The target is the outer membrane lipoprotein carrier protein LolA from Gemmatimonadota.

Target sequence: MTNMPRCSARTIAMVAMVAMALPADAPLSAQSVADAEAAYARVVKSWSTTRTLQANFDQTITNPILGRTVASRGVFVQERPNRVSITFTEPAGDRIVGDGKSLWVYLPSSTPGQVLKLPADADGAIVADLLGQLLDAPRRTFTITGGEHQSIDGRSTRRVQLVPKSPSAVPFSKAVLWLDDTASRPVRVQVLDQQGVDRTITLTSWVPDAVLPKDAFTFVTPKGVKVSTKLPGSR

Starting nanobody, numbered sequentially along its chain: EVQLVESGGGLVQPGRSLTLSCAASGFILGFNIVGWYRQAPGKQRELVAAIFGGSTEYADSVKGRFTISRDNAKNSIYLQMNSLRPEDTALYYCAASNSLLSSRTYWGQGTQVTVSS

Computed backbone of the complex, before any changes:
């Protein structure tokens, strides 16, 4: 995209210098794809050296089959490679904790009195390892396209699309990352699963290598809460 | 294995009521977005009602007449259908999805509701 030049009143005609604005929704090009690949590589490199993360998030999940969009927000905490803690502030009290051995799903806002305990490798557990699936995958996992600039909440970002080369490589059919142009971090992540469910997460803060409490990834079952071990959607 | 089984359909006269039930096995229904859909002959499947947590939603055509509810102890959801109209005639499906944990949506086989004099 190009700048509009300014107009100067010179006499008379001579020296009107104009500036062109940066393009906004430019079509894809070879340079655009190269820019997408470079942005992705920069964020992957930064992520590879990050041990812990604390991030605030806003999330929407849209399921087109059920006709619903569900909004939530909270704090995401991760210690690589496989420990995660999600504390929801909306809906308050809900928690998801991956302690490295099990995934604990505690949703008292919808299912009071129960917590679901799943194996850490439970089928389709996108939420347990989303950043790893996007940023720790082998380089050849994805076809990378995009490269367009987009502003998100005043932050300049580069939009990067990831399409898995094999349907079995990850539990989604497409992902879109909005990567900050100056900080090597994602600002927004959109994941489309194989049933068309759209999970969009805007990371409203990003604190790499945060100092975490010793019990950050420990779920303690509250008194009176029943632990259930059935896997949703599996054999 | 995961299953959703609907029941309670039938033939009823306009203005009467029916209650549909959907029982889930192989998963805990309360950790899912769950709903009722219907498909009339020659039409697209449409949402009737959905429930997640304490939130419910209804299609405009059924608001005030239909009520969705969930019984977590029985791992079941229900659709109370009051003031039935011939336009409510359809195959009614139960569906569940856990978009926090899984990418899958599960469908029941459907139960027929026919409203005619």
């Amino acid at each position: 995209m190009t700048n509009m030049p300014r107009c100067s009143a010179r006499t008379i005609a001579m020296v009107a210098m104009v500036a062109m604005a940066l393009p906004a929704d430019a079509p894809l090009s070879a340079q655009s794809v190269a820019d997408a690949e470079a942005a992705y590589a920069r964020v992957v490199k930064s992520w590879s050296t990050t041990r812990t993360l604390q991030a605030n998030f806003d999330q929407t999940i849209t399921n087109p089959i059920l006709g619903r969009t569900v909004a939530s927000r909270g704090v995401f905490v991760q210690e690589r490679p496989n420990r995660v803690s999600i504390t929801f502030t909306e809906p308050a009290g809900d928690r998801i904790v991956g302690d490295g051995k099990s995934l604990w799903v505690y949703l008292p806002s919808s299912t009071p009195g129960q917590v679901l305990k799943l194996p850490a490798d439970a089928d389709g557990a996108i939420v347990a390892d989303l950043l790893g699936q996007l940023l720790d995958a082998p380089r050849r996992t994805f076809t990378i396209t995009g490269g367009e600039h987009q502003s998100i909440d005043g932050r300049s970002t580069r939009r990067v699309q990831l399409v898995p080369k094999s349907p079995s490589a990850v539990p989604f059919s497409k992902a879109v990352l909005w990567l900050d142009d100056t900080a090597s971090r994602p600002v927004r992540v959109q994941v489309l699963d194989q049933q068309g469910v759209d999970r969009t997460i805007t990371l409203t803060s990003w604190v790499p290598d945060a100092v975490l409490p010793k019990d950050a990834f420990t779920f303690v079952t509250p008194k009176g809460v029943k632990v259930s071990t059935k896997l949703p959607g599996s054999r | 294995e995961v299953q959703l089984v609907e029941s309670g359909g039938g033939l009823v006269q306009p203005g009467r009521s029916l209650t549909l039930s959907c029982a889930a096995s192989g998963f805990i229904l309360g950790f899912n977005i769950v709903g009722w859909y219907r498909q009339a002959p020659g039409k697209q499947r449409e949402l009737v009602a959905a429930i997640f947590g304490g939130s419910t939603e209804y299609a405009d055509s059924v608001k005030g007449r239909f009520t969705i509810s969930r019984d977590n102890a029985k791992n079941s959801i229900y659709l109370q259908m009051n003031s039935l109209r011939p336009e409510d005639t359809a195959l009614y499906y139960c569906a569940a999805s856990n978009s926090l944990l899984s990418s899958r949506t599960y469908w029941g086989q459907g139960t027929q509701v026919t409203v005619s004099s």

All structures and outcomes here come from computational prediction, and none is measured.

## Mutant 1: S99R

In the binder's CDR3 loop, S99 rests against target I61 and hydrogen bonds through its backbone to target R199. What happens when it becomes a long, charged arginine?

Result: The calculation is essentially indifferent, so the starting sequence remains the working design. The mutant cannot be placed reliably, which leaves its contacts unknown.

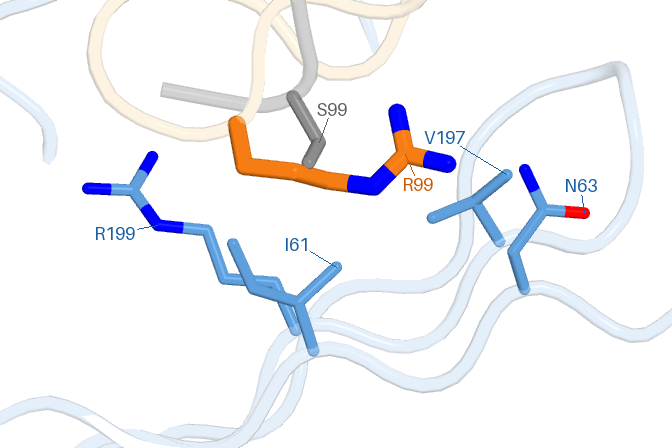
S99R near target I61, N63 and R199, with the old side chain gray, the new one orange and target residues blue. Throughout, dashed lines are the polar contacts of just the one model drawn; the discussion ignores those that don't recur across predictions.

## Mutant 2: S102R

Binder S102, further along CDR3, only grazes target G124. How does arginine fare here?

Result: The substitution is favored by the calculation and joins the working design. R102 forms a salt bridge with target D123, lies against P171 and makes a backbone hydrogen bond with G124. Reaching the acidic side chain probably outweighs the loss of binder L100's bond to target R199.

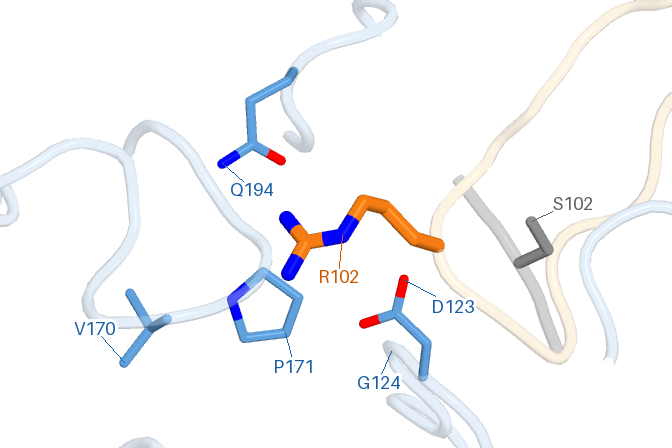
S102R beside target D123, G124 and P171.

## Mutant 3: S103T

Binder S103 hydrogen bonds to target D193 and touches Q195. Threonine keeps the hydroxyl and adds a methyl group. Does that matter?

Result: The calculation disfavors it, and serine stays. T103 keeps the bond and reaches target V197, but neighboring R102 loses its backbone bond to target G124. The branched side chain may distort this turn.

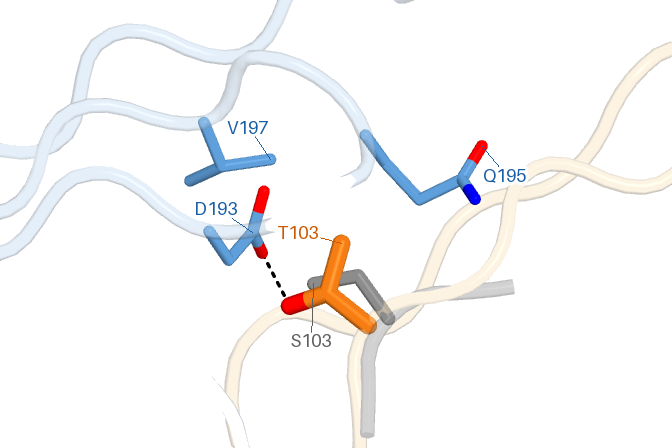
S103T among target D193, Q195 and V197.

## Mutant 4: R104A

Binder R104, like R102, forms a salt bridge with target D123. What does trimming it to alanine do?

Result: This mutant is strongly disfavored, so R104 remains. No dependable bound structure emerges, but alanine cannot pair with a charge, and losing the salt bridge is the likely cost.

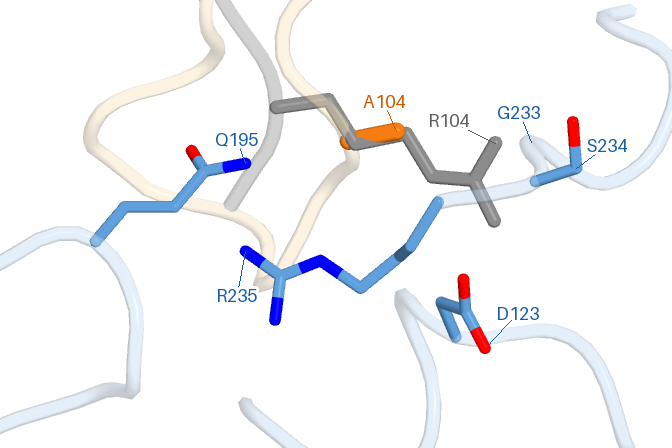
R104A with target D123, Q195 and R235.

## Mutant 5: F52Y

In CDR2, binder F52 leans on target V70. What comes of adding a hydroxyl to its ring?

Result: The calculation has no real preference, and F52 stays. Tyrosine meets the same valine, and its hydroxyl appears to add nothing.

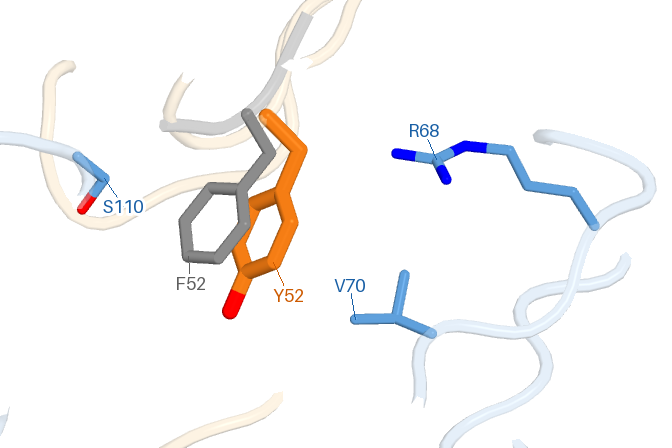
F52Y near target R68, V70 and S110.

## Mutant 6: N32T and Y106L

Binder N32 in CDR1 has no consistent partner, while Y106 in CDR3 lies against target P232. What if they become threonine and leucine?

Result: The pair is favored, and both enter the working design. T32 and L106 each contact target P232, while binder F27 and I28 reach target K230 and S228, respectively. Compact nonpolar groups may suit the proline ring, though neither substitution can be credited alone.

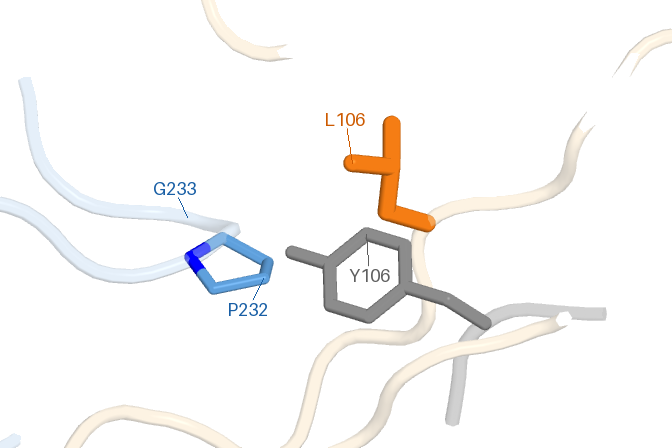
Y106L beside target P232 and G233.

## Mutant 7: S99R

Binder S99 now only skims target I126, D193 and R199. How does arginine do in this altered setting?

Result: This time it is disfavored, and S99 is retained. R99 merely brushes target L107 and finds no salt bridge. An unpaired charge may fit poorly in these partly nonpolar surroundings, although the contacts do not explain why it is tolerated in mutant 1.

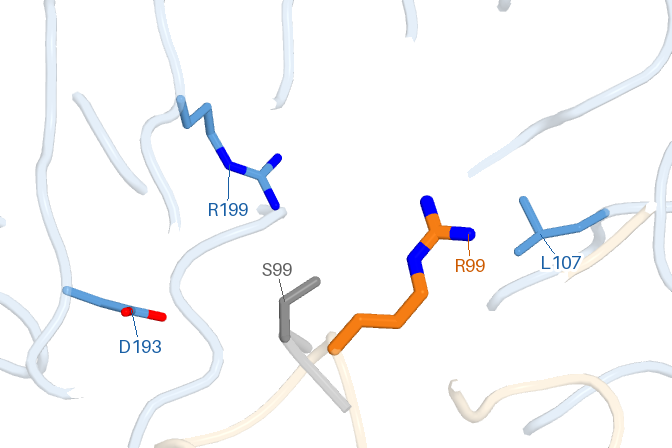
S99R with target L107, D193 and R199.

## Mutant 8: F52Y and S103T

Binder F52 now lightly touches target S110, and binder S103 rests on target Q195. How do these two substitutions behave together?

Result: The calculation disfavors the combination, and neither is kept. Y52 meets target L66, while T103 has only glancing contacts. Threonine is the likelier cause, given mutant 3.

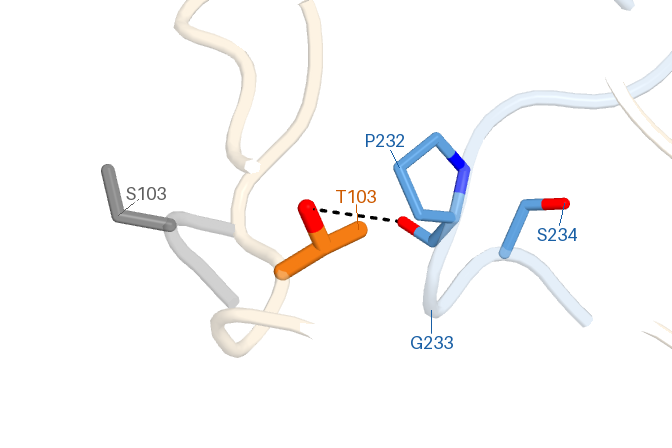
S103T near target P232, G233 and S234, with the old binder superimposed on the new pose.

## Mutant 9: S103T and L106Y

Binder S103 and L106 sit against target Q195 and P232, respectively. What if threonine at 103 accompanies a return to tyrosine at 106?

Result: The mutant is heavily disfavored and set aside. Y106 contacts target P232 and G233, but T103 hardly reaches Q195. The binder shifts, and its N98 loses a hydrogen bond to the target P232 backbone. Together, the larger side chains may unseat CDR3.

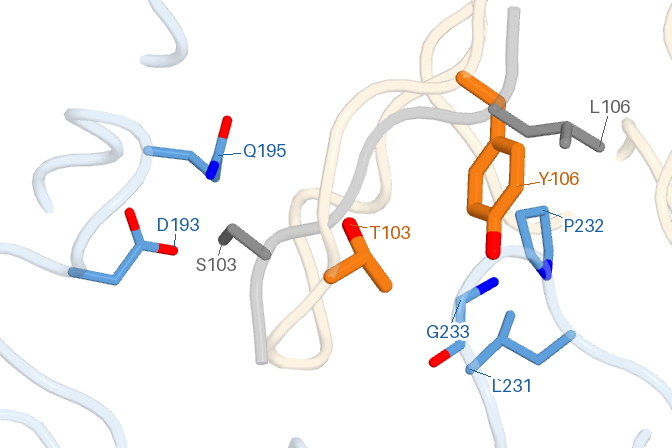
L106Y and S103T with target D193, Q195, P232 and G233.

## Mutant 10: F52Y

Binder F52 still just brushes target S110. What does tyrosine do alone in this working design?

Result: It is neither favored nor disfavored, so F52 remains. Y52 gains target L66 while binder L100 loses target V127, perhaps an even trade. This points to S103T as the burden in mutant 8.

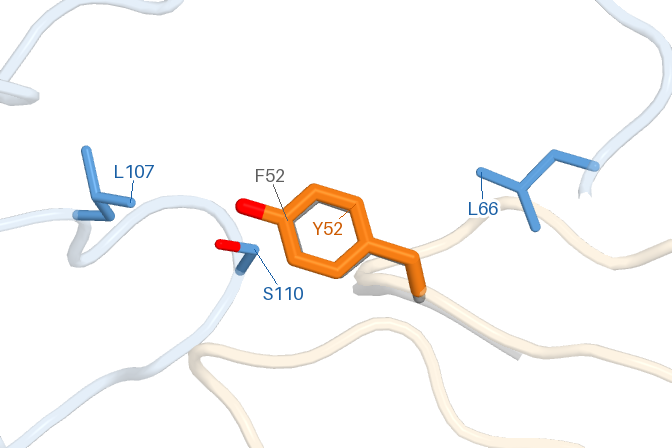
F52Y near target L66, L107 and S110.

## Mutant 11: F52Y, S99L and L100Y

Binder F52 and S99 make only marginal contacts, and L100 lies against target V127 and L231. What follows from enlarging all three?

Result: The calculation favors the trio, and all are carried forward. The binder resettles, with Y100 among target I61, F88, I96, L107 and V127. L99 meets target I61 and V70, and Y52 meets V70 and S110. Fuller coverage of this hydrophobic surface plausibly explains the gain, but the individual contributions are unresolved.

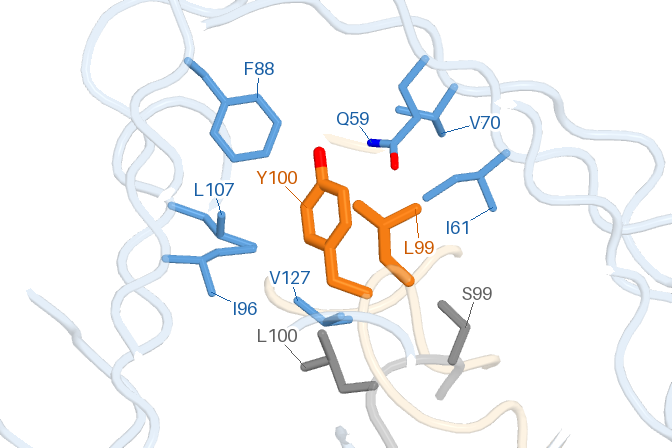
L100Y and S99L among target I61, V70, F88, I96, L107 and V127.

## Mutant 12: F31H

In CDR1, binder F31 spreads across target V105, L107, T111, Q114, V115 and L116. What does a smaller, more polar ring do?

Result: Histidine is favored and becomes part of the working design. H31 keeps only target V105 and L107, but binder I28 takes over T111, V115 and L116. The smaller ring may help by making room for that isoleucine.

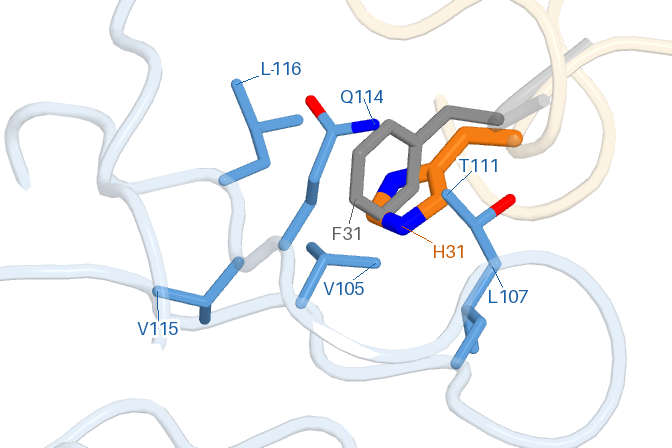
F31H with target V105, L107, T111, Q114, V115 and L116.

## Mutant 13: Y100S, L101I and L106Y

Binder Y100 nestles against target I61, F88, I96 and L107. Binder L101 touches target V105, G124 and L231, and binder L106 covers P232 and G233. How does the design respond to replacing all three?

Result: It is disfavored by a wide margin, and none is adopted. The binder moves, leaving S100 with faint contacts and Y106 with no steady partner, while I101 lands on target V127, P171 and V191. Removing the ring from the hydrophobic cluster is a plausible cause, though it is not tested alone.

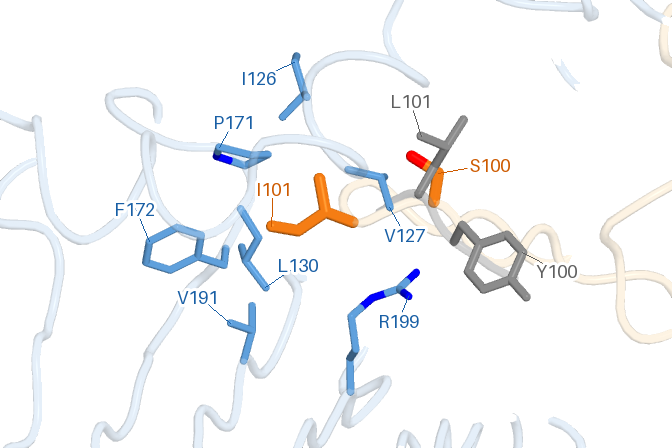
L101I and Y100S near target V127, P171, V191 and R199, with the old binder superimposed on the new pose.

## Mutant 14: S103D

Binder S103 now hydrogen bonds to target Q195 and touches V197. What does a negative charge do here?

Result: The calculation strongly disfavors aspartate, so serine stays. D103 holds no lasting target contact, possibly because target D193 repels it. Taken with threonine, this suggests a site suited to a small, unbranched, neutral side chain.

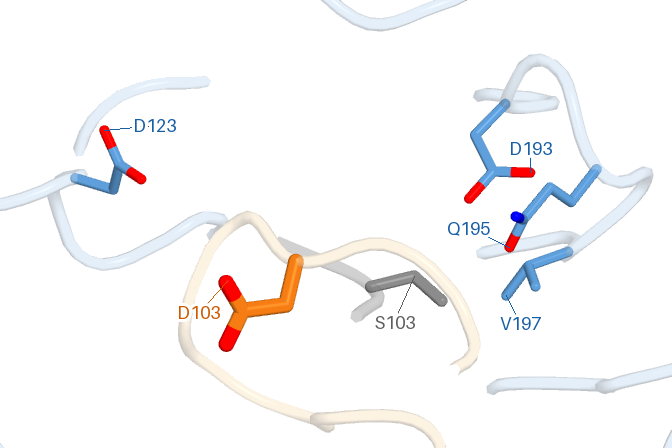
S103D with target D123, D193, Q195 and V197.

## Mutant 15: I28H, H31F and A50L

Binder I28 contacts target T111, Q114, V115, L116 and S228. Binder H31 touches target V105 and L107, and A50 in CDR2 touches target R68. What happens with histidine at 28, phenylalanine restored at 31 and leucine at 50?

Result: The set is sharply disfavored, and the working design stands. F31 regains its broad footprint, H28 retains only target Q114, now with a hydrogen bond, and L50 still meets R68. Binder Y37 moves its hydrogen bond from the backbone of target I65 to L66. Losing the isoleucine's packing or crowding R68 could each contribute.

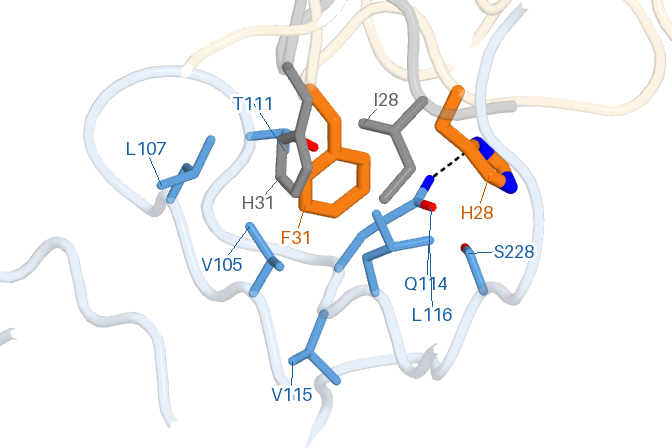
H31F and I28H near target V105, L107, Q114, L116 and S228.

## What LolA asks of a binder

The best design is mutant 12, which the calculation strongly favors over the start. It carries F31H, N32T, F52Y, S99L, L100Y, S102R and Y106L, and its interface is predicted with confidence.

Final sequence: EVQLVESGGGLVQPGRSLTLSCAASGFILGHTIVGWYRQAPGKQRELVAAIYGGSTEYADSVKGRFTISRDNAKNSIYLQMNSLRPEDTALYYCAASNLYLRSRTLWGQGTQVTVSS

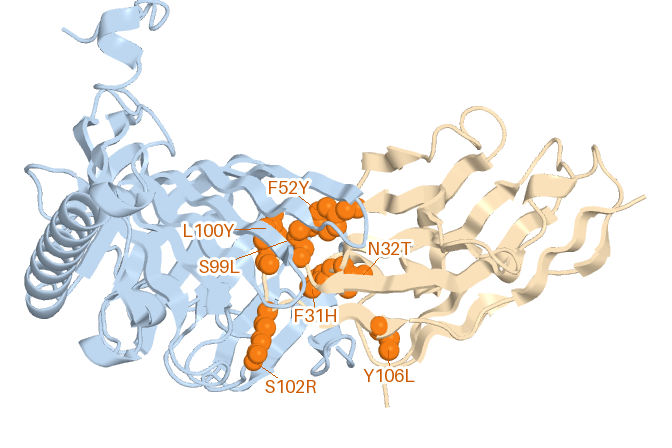
The final complex, with the target pale blue, the binder pale orange and side chains that differ from the start as orange spheres.

The predictions favor a CDR3 that combines hydrophobic packing with positive charge. Binder L99 and aromatic Y100, introduced together with Y52, cover the nonpolar surface around target I61, V70, F88 and I96. Arginines at binder 102 and 104 pair with target D123, and each is supported by a single substitution. Between them, a small serine bonds to target Q195.

In CDR1, the predictions favor nonpolar I28 beside the modest ring of H31, sharing the target surface around V105 and L116. Compact T32 and L106, supported as a pair, meet target P232. Binder framework residues Y37 and W107 hold target I65, though neither is varied.

For predicted binding, avoid threonine or aspartate at binder 103, loss of the arginine at 104, and arginine at 99. Shrinking Y100, restoring tyrosine at 106 and replacing I28 with histidine also look risky, although that evidence comes only from combined substitutions.